The target is a DUF4406 domain-containing protein from Erysipelotrichales: MKVYISQPYAFKSDEEIVKVREDIIKQLHAYLKDVEVLDSVIQKEQTFGLKQLSQSILVLSDADAIIFAPGWEKSRGCRIEHTIAEEFHIPIINLQKKD

The starting antibody Fv, numbered sequentially along each chain: VH: EVQLVQSGAEVKKPGSSVKVSCKASGYIFDQWSMSWVRQAPGQGLEWMGEIRISRGMAYYAQKFQGRVTITADESTSTAYMELSSLRSEDTAVYYCARAERSSSRYFAYWGQGTLVTVSS VL: NFMLTQPHSVSESPGKTVTISCTRSSGSIDDENVQWYQQRPGSAPTTVIYRGSKRPSGVPDRFSGSIDSSSNSASLTISGLKTEDEADYYCQSQANVSLEVVFGGGTKLTVL

Modelled complex:
């Protein structure tokens, strides 16, 4: 199972971004055994905006499921990725709401 | 108009397999997911699994993991559910249902149902 | 995963109002993640409420859905009962992590 992580980047340090990603990966591996986490586009100074989002969508197109990090609702990129998941029926795992 | 038309009733022996078909029309088949839900006589609804047709990726209820296989053929707009190692308790009506949303799965369109009877 | 518990049966007279409950056993009930289905004998289920309180086109407004967070439950309310409302009713939610779809045990509504 290939999983894409959608997380906010704006106003966050590289350390914050990596920490959030690592926390989600740890939780996911505790729940699912056979998971490959897709290589999310890592923030670079010159890669913000629509061009960055288009590269993220290419990665997302290979996903079997998607996870949205806490605070995703306030991120434009995450909201667009959420709309894509809904319209293209990509299963959404919600680690913030336990069952 | 969205229609889901399932294959006819089947009678099976314990230990055999059954494959039920669900032919979709009235929408773009590979842009949607398809779930399978069964109902034993006099009992409630039980979700078995779902396929995301564009990726050919299926996932299953833990109860059925290892016994159920859900597939789709885009060229015929048909989804399939195969259940193996049949037992008498697998006697049920089997429904296909189009899954409507990713964040909270619900089903607006259902097939007519396929009765599978498992008897000695 | 969680369970959804419904009463086995309810009954009421034509013209009256009935409420069918759906209690979630673990995790918080979510108003965007509760669906209700009607099933008449010999027929496939049909959606009467989705995402807690929304009605599909063609479902009369006497069908309504609500959430009670304090009891961790959802309710389907049918006012102005008609004999044609006699059916089985199921609530349903999707698990947030396993993605499994969970149905309630079902409620038989009798209209006397």
């Amino acid at each position: 199972m290939k999983v894409y992580i959608s997380q906010p980047y704006a106003f966050k340090s590289d350390e914050e971004i990596v920490k959030v990603r690592e926390d989600i990966i740890k939780q996911l591996h505790a729940y699912l055994k056979d998971v490959e986490v897709l290589d999310s586009v890592i923030q670079k100074e010159q890669t913000f905006g629509l061009k960055q989002l288009s590269q993220s969508i290419l990665v997302l197109s290979d996903a079997d499921a998607i996870i949205f990090a806490p605070g995703w609702e306030k991120s434009r990129g995450c909201r667009i990725e959420h709309t894509i998941a809904e319209e293209f029926h990509i299963p959404i795992i919600n680690l913030q709401k336990k069952d | 108009e969205v229609q889901l038309v399932q294959s006819g009733a089947e009678v099976k022996k314990p230990g055999s397999s059954v494959k039920v078909s669900c032919k979709a029309s009235g929408y773009i088949f590979d842009q949607w997911s398809m779930s399978w839900v069964r109902q034993a006589p006099g009992q409630g609804l039980e979700w078995m699994g779902e396929i995301r047709i564009s990726r050919g990726m299926a996932y299953y209820a833990q109860k059925f993991q290892g016994r159920v296989t859900i597939t789709a053929d885009e060229s015929t707009s048909t989804a399939y559910m195969e259940l193996s190692s049949l037992r008498s308790e697998d006697t049920a009506v089997y429904y296909c249902a189009r899954a409507e949303r990713s964040s909270s799965r619900y089903f607006a369109y259902w097939g007519q149902g396929t009765l599978v009877t498992v008897s000695s | 995963n969680f369970m959804l518990t419904q009463p086995h049966s309810v009954s009421e007279s034509p013209g009256k109002t009935v409420t069918i409950s759906c209690t979630r056993s673990s995790g918080s009930i979510d108003d965007e993640n509760v669906q209700w289905y009607q099933q008449r004998p010999g027929s496939a289920p049909t959606t009467v409420i989705y995402r807690g309180s929304k009605r599909p086109s063609g479902v009369p407004d006497r069908f309504s859905g609500s959430i009670d967070s304090s009891s961790n439950s959802a309710s389907l309310t049918i006012s102005g009962l008609k004999t044609e409302d006699e059916a089985d009713y199921y609530c349903q939610s999707q698990a947030n992590v396993s993605l499994e779809v969970v149905f309630g045990g079902g409620t038989k509504l009798t209209v006397l």

All structures and binding outcomes here are predictions, untested by experiment.

Trial 1 makes the replacement VL N96D, and predicted affinity drops below that of the parent, the best design so far. VL N96 hydrogen-bonds to the target's N94 and D99 and rests against its K97. The variant cannot be placed reliably, so its contacts are unknown.

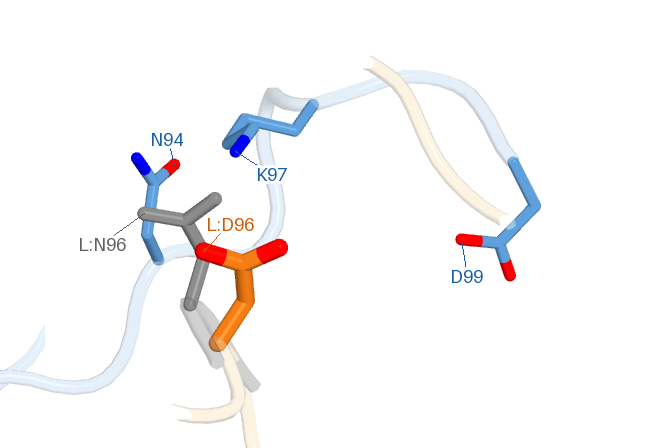
VL N96D with target N94, K97 and D99, showing the old side chain in gray, the new in orange and the target's residues in blue. The close-ups each come from a single predicted structure, whose polar contacts are dashed; the text counts only contacts that most of the models share.

In trial 2, the predicted effect of VH E100D + VL N96D is a reduction in binding. VH E100 only grazes target H89. Shortening it does not rescue VL N96D, and the complex remains uncertain.

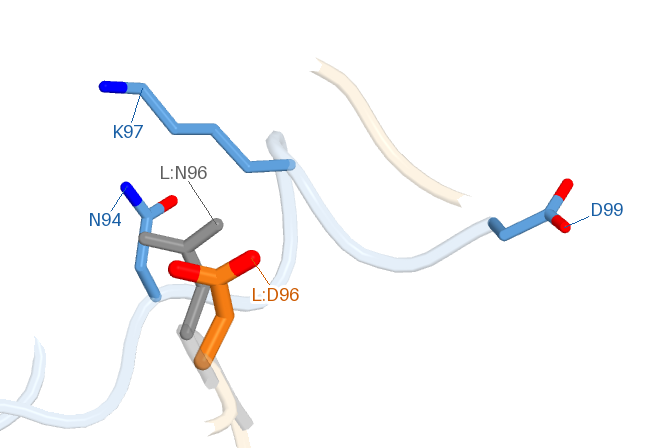
VL N96D beside target N94, K97 and D99.

Trial 3, VL V97E + VL S98Y, greatly weakens the modelled association. VL V97 nestles against target Y31 and L95, while VL S98 hardly reaches target D99. No dependable structure emerges. A charge in that hydrophobic patch is a plausible cause, though neither replacement is tested alone.

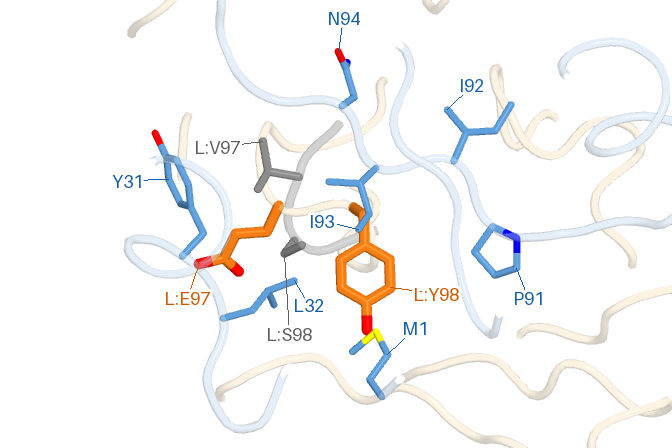
VL V97E + VL S98Y near target Y31, L32 and N94.

With VH R101I introduced in trial 4, predicted affinity holds steady, and the parent stays. The CDR-H3 arginine forms a salt bridge with target E86, which isoleucine merely brushes. The bridge apparently brings little net benefit.

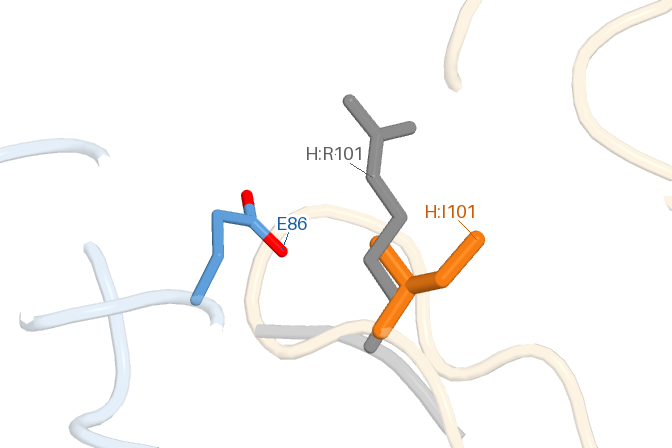
VH R101I next to target E86.

Computationally, trial 5's VH R105K binds comparably to the parent and is not kept. Neither side chain keeps in contact with the target, which probably explains the indifference.

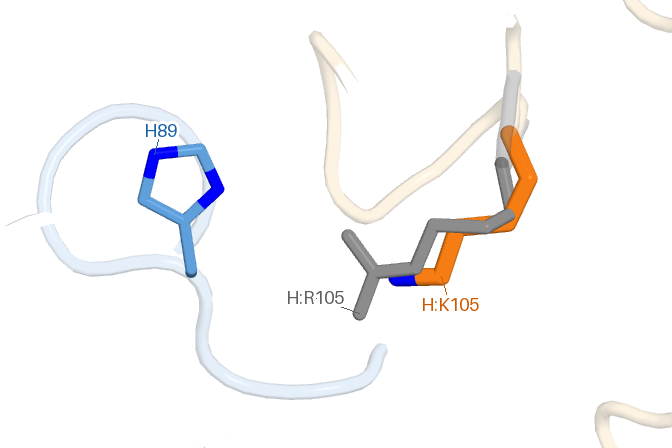
VH R105K with target H89.

In trial 6, the model suggests that VH R101S + VL N96D leaves affinity far higher, making this the new parent. Serine trades the salt bridge for a hydrogen bond to target E86. In CDR-L3, the aspartate gives up the asparagine's contacts and lies against target Q96. VL Q94 gains a hydrogen bond to the backbone of target I92, while VL F2 and R24 let go of target D99. Since VL N96D alone hurts, its effect may depend on context, but the serine is never tested separately.

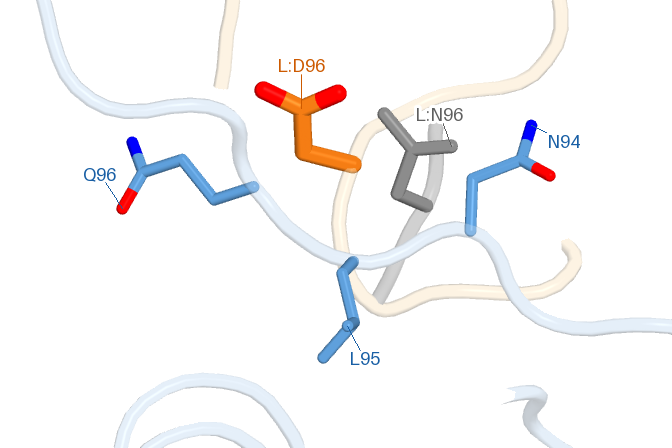
VL N96D near target N94, L95 and Q96, with the old binder laid onto the new pose.

Consider VH Q31Y, trial 7: expected affinity is sharply lowered. In the parent, this CDR-H1 glutamine only skims target F88 and H89, and the variant has no trustworthy placement. The contacts do not explain so large a loss.

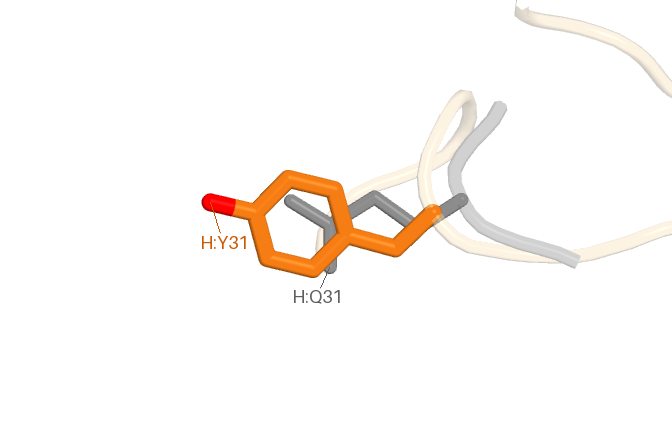
VH Q31Y, with no target residue close enough to draw.

The predicted effect of VH R52F in trial 8 is an improvement in binding, and it is carried forward. The CDR-H2 arginine hydrogen-bonds to the backbone of target A63 and leans on the target's I90 and P91. Phenylalanine keeps just the proline contact, which may suit an aromatic ring. Nearby, VH R55 loses its contacts with target D62 but also its proximity to target K2, possibly easing charge repulsion.

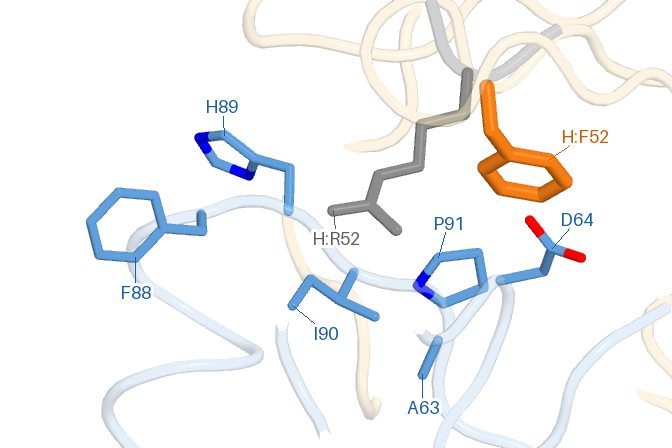
VH R52F among target A63, I90 and P91.

Trial 9, VH Y59N + VL N33R, severely weakens the computed association. VH Y59 sits against target L32, and VL N33 scarcely meets target N94. Lost hydrophobic packing or a crowded arginine could be responsible, but without a reliable structure both remain guesses.

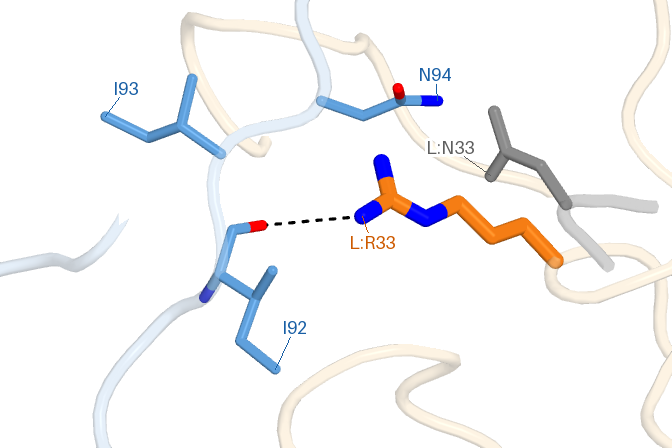
VL N33R beside target I92, I93 and N94.

With VL L99Y in trial 10, predicted affinity falls steeply. Tyrosine retains the leucine's contacts with target P91 and I93, reaches target M1 and A65, and hydrogen-bonds to the backbone of target D64. However, VH M57 comes off target M1, VH Y59 leaves target L32, and VH S103 loses its backbone hydrogen bond to target E86. The larger ring seems to fit at VH's expense.

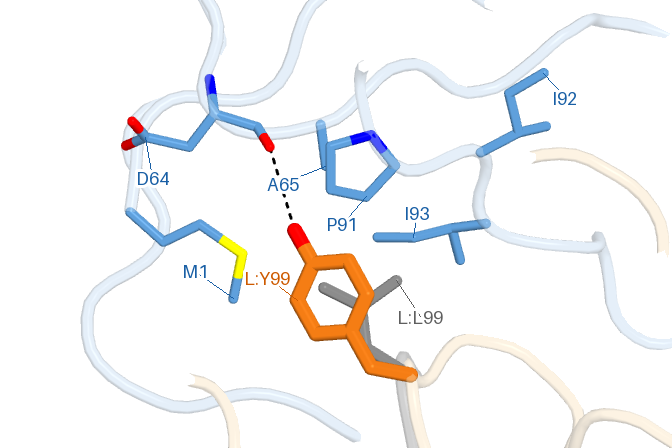
VL L99Y with target M1, D64, A65, P91 and I93.

Computationally, trial 11's VH M57K binds much less favorably than the parent. The methionine lies against target M1 and D64. Lysine might seem a natural partner for that aspartate, yet no convincing complex results, suggesting that uncharged packing matters more here.

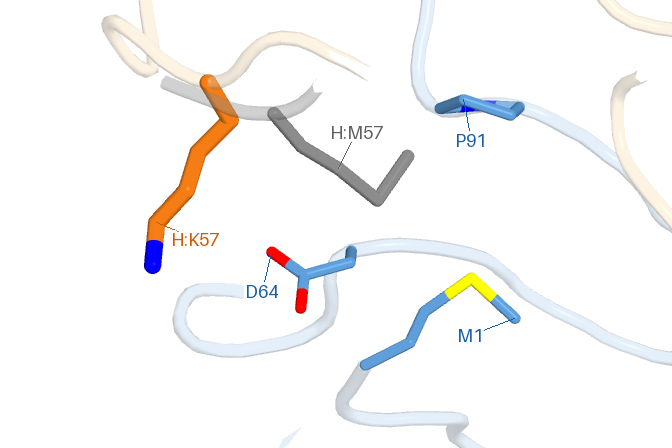
VH M57K near target M1, D64 and P91.

For trial 12, the model puts the affinity of VH W32M + VH R55Y below the parent's. Methionine preserves the tryptophan's contact with target H89. Tyrosine abandons the arginine's hydrogen bonds to the backbone of target S61 and A63, settling along target F88 to P91 instead. CDR-H3 also loses hydrogen bonds to target E86. These polar losses may outweigh the new packing, though the blame cannot be divided.

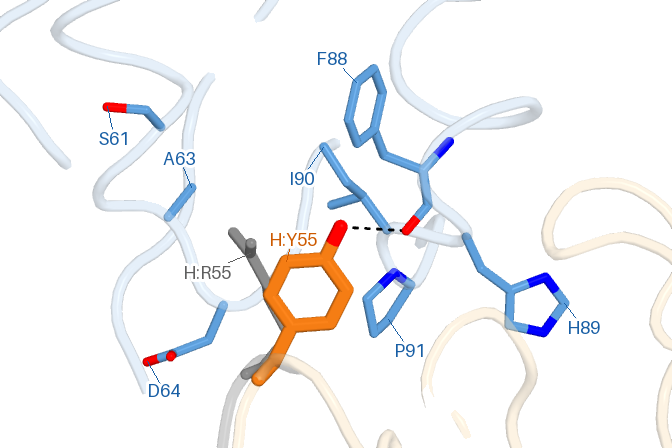
VH R55Y with target S61, A63 and F88 to P91.

Take VH Y59Q + VH S101L, trial 13: predicted affinity is greatly lowered. Glutamine loses the tyrosine's contact with target L32, and leucine's side chain cannot reproduce the serine's hydrogen bond to target E86. Either loss could matter.

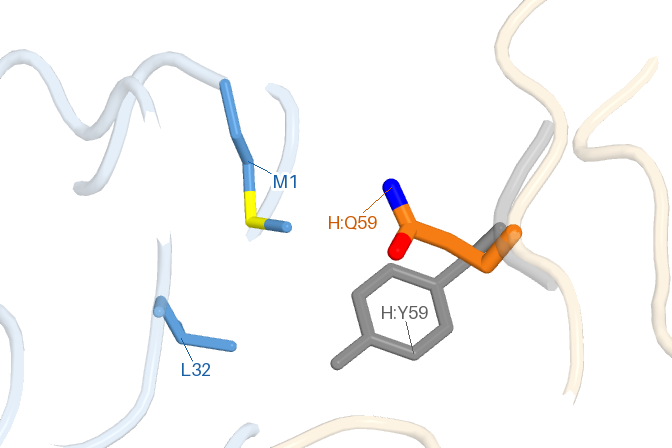
VH Y59Q beside target M1 and L32.

In trial 14, the expected effect of VL D96G + VL L99M is a large reduction in binding. In the parent, the aspartate touches target Q96, and the leucine covers target P91 and I93. The variant's placement is uncertain. Glycine may loosen CDR-L3, or methionine may fit less snugly than branched leucine.

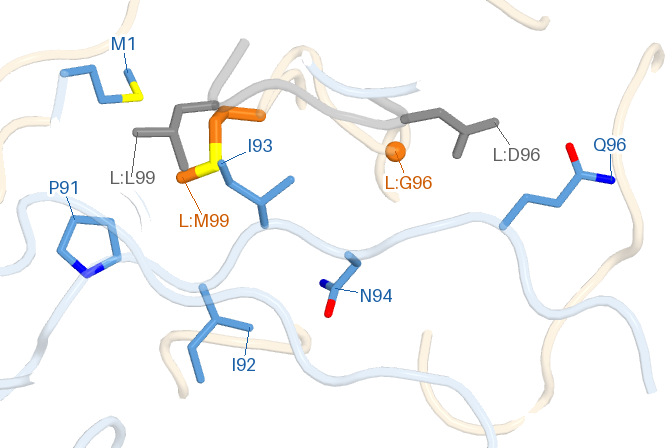
VL D96G + VL L99M near target P91, I93 and Q96.

Trial 15, VH R55K + VL A95H, strengthens the predicted association, and both replacements are kept. Lysine maintains the hydrogen bonds to the backbone of target S61 and A63 but no longer rests on target D64. The alanine only brushes target N94, and histidine makes no lasting contact. The benefit may be indirect: in CDR-L1, VL R24 now meets target K97, and VL S28 hydrogen-bonds to the backbone of target K98. Neither replacement can be credited alone.

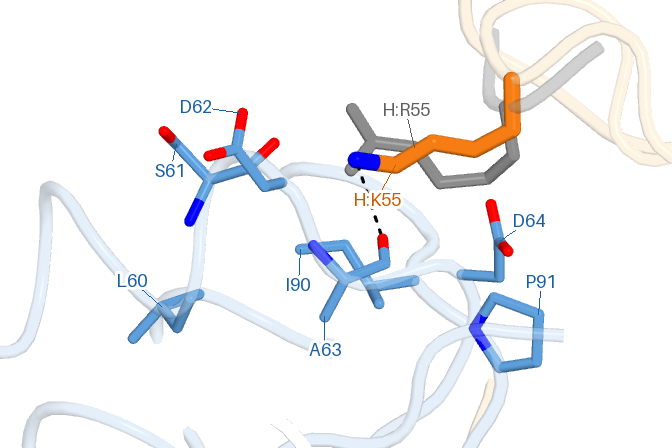
VH R55K with target S61, A63 and D64.

The best design overall carries VH R52F + R55K + R101S and VL A95H + N96D, and is predicted to bind far better than the start, through a confidently modelled interface: VH: EVQLVQSGAEVKKPGSSVKVSCKASGYIFDQWSMSWVRQAPGQGLEWMGEIFISKGMAYYAQKFQGRVTITADESTSTAYMELSSLRSEDTAVYYCARAESSSSRYFAYWGQGTLVTVSS VL: NFMLTQPHSVSESPGKTVTISCTRSSGSIDDENVQWYQQRPGSAPTTVIYRGSKRPSGVPDRFSGSIDSSSNSASLTISGLKTEDEADYYCQSQHDVSLEVVFGGGTKLTVL

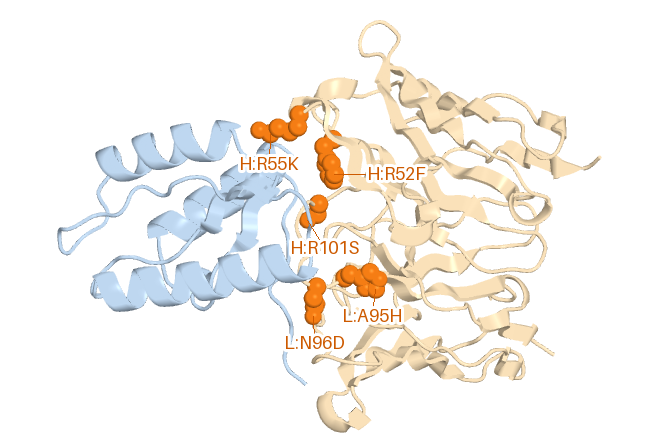
The final complex, with the target in pale blue, the binder in pale orange and side chains that differ from the start as orange spheres.

The predictions favor a binder that pairs hydrogen bonds with closely fitted hydrophobic packing. On the polar side, that means small serines at VH 101 to 103 around target E86, lysine at VH 55 reaching the target's backbone, and VL S28, D30 and D96 along the target's Q96 to K98. For packing, they favor aromatic VH F52 and Y59 at target P91 and L32, uncharged VH M57 at target M1, and compact aliphatic VL V97 and L99 at target Y31 and I93.

They argue against lysine at VH 57, tyrosine at VH 31 or VL 99, and VL N96D on its own. More tentatively, since the evidence comes from paired replacements, they discourage a charge at VL 97, a smaller polar residue at VH 59, and changes that cost CDR-H3 its hydrogen bonds to target E86.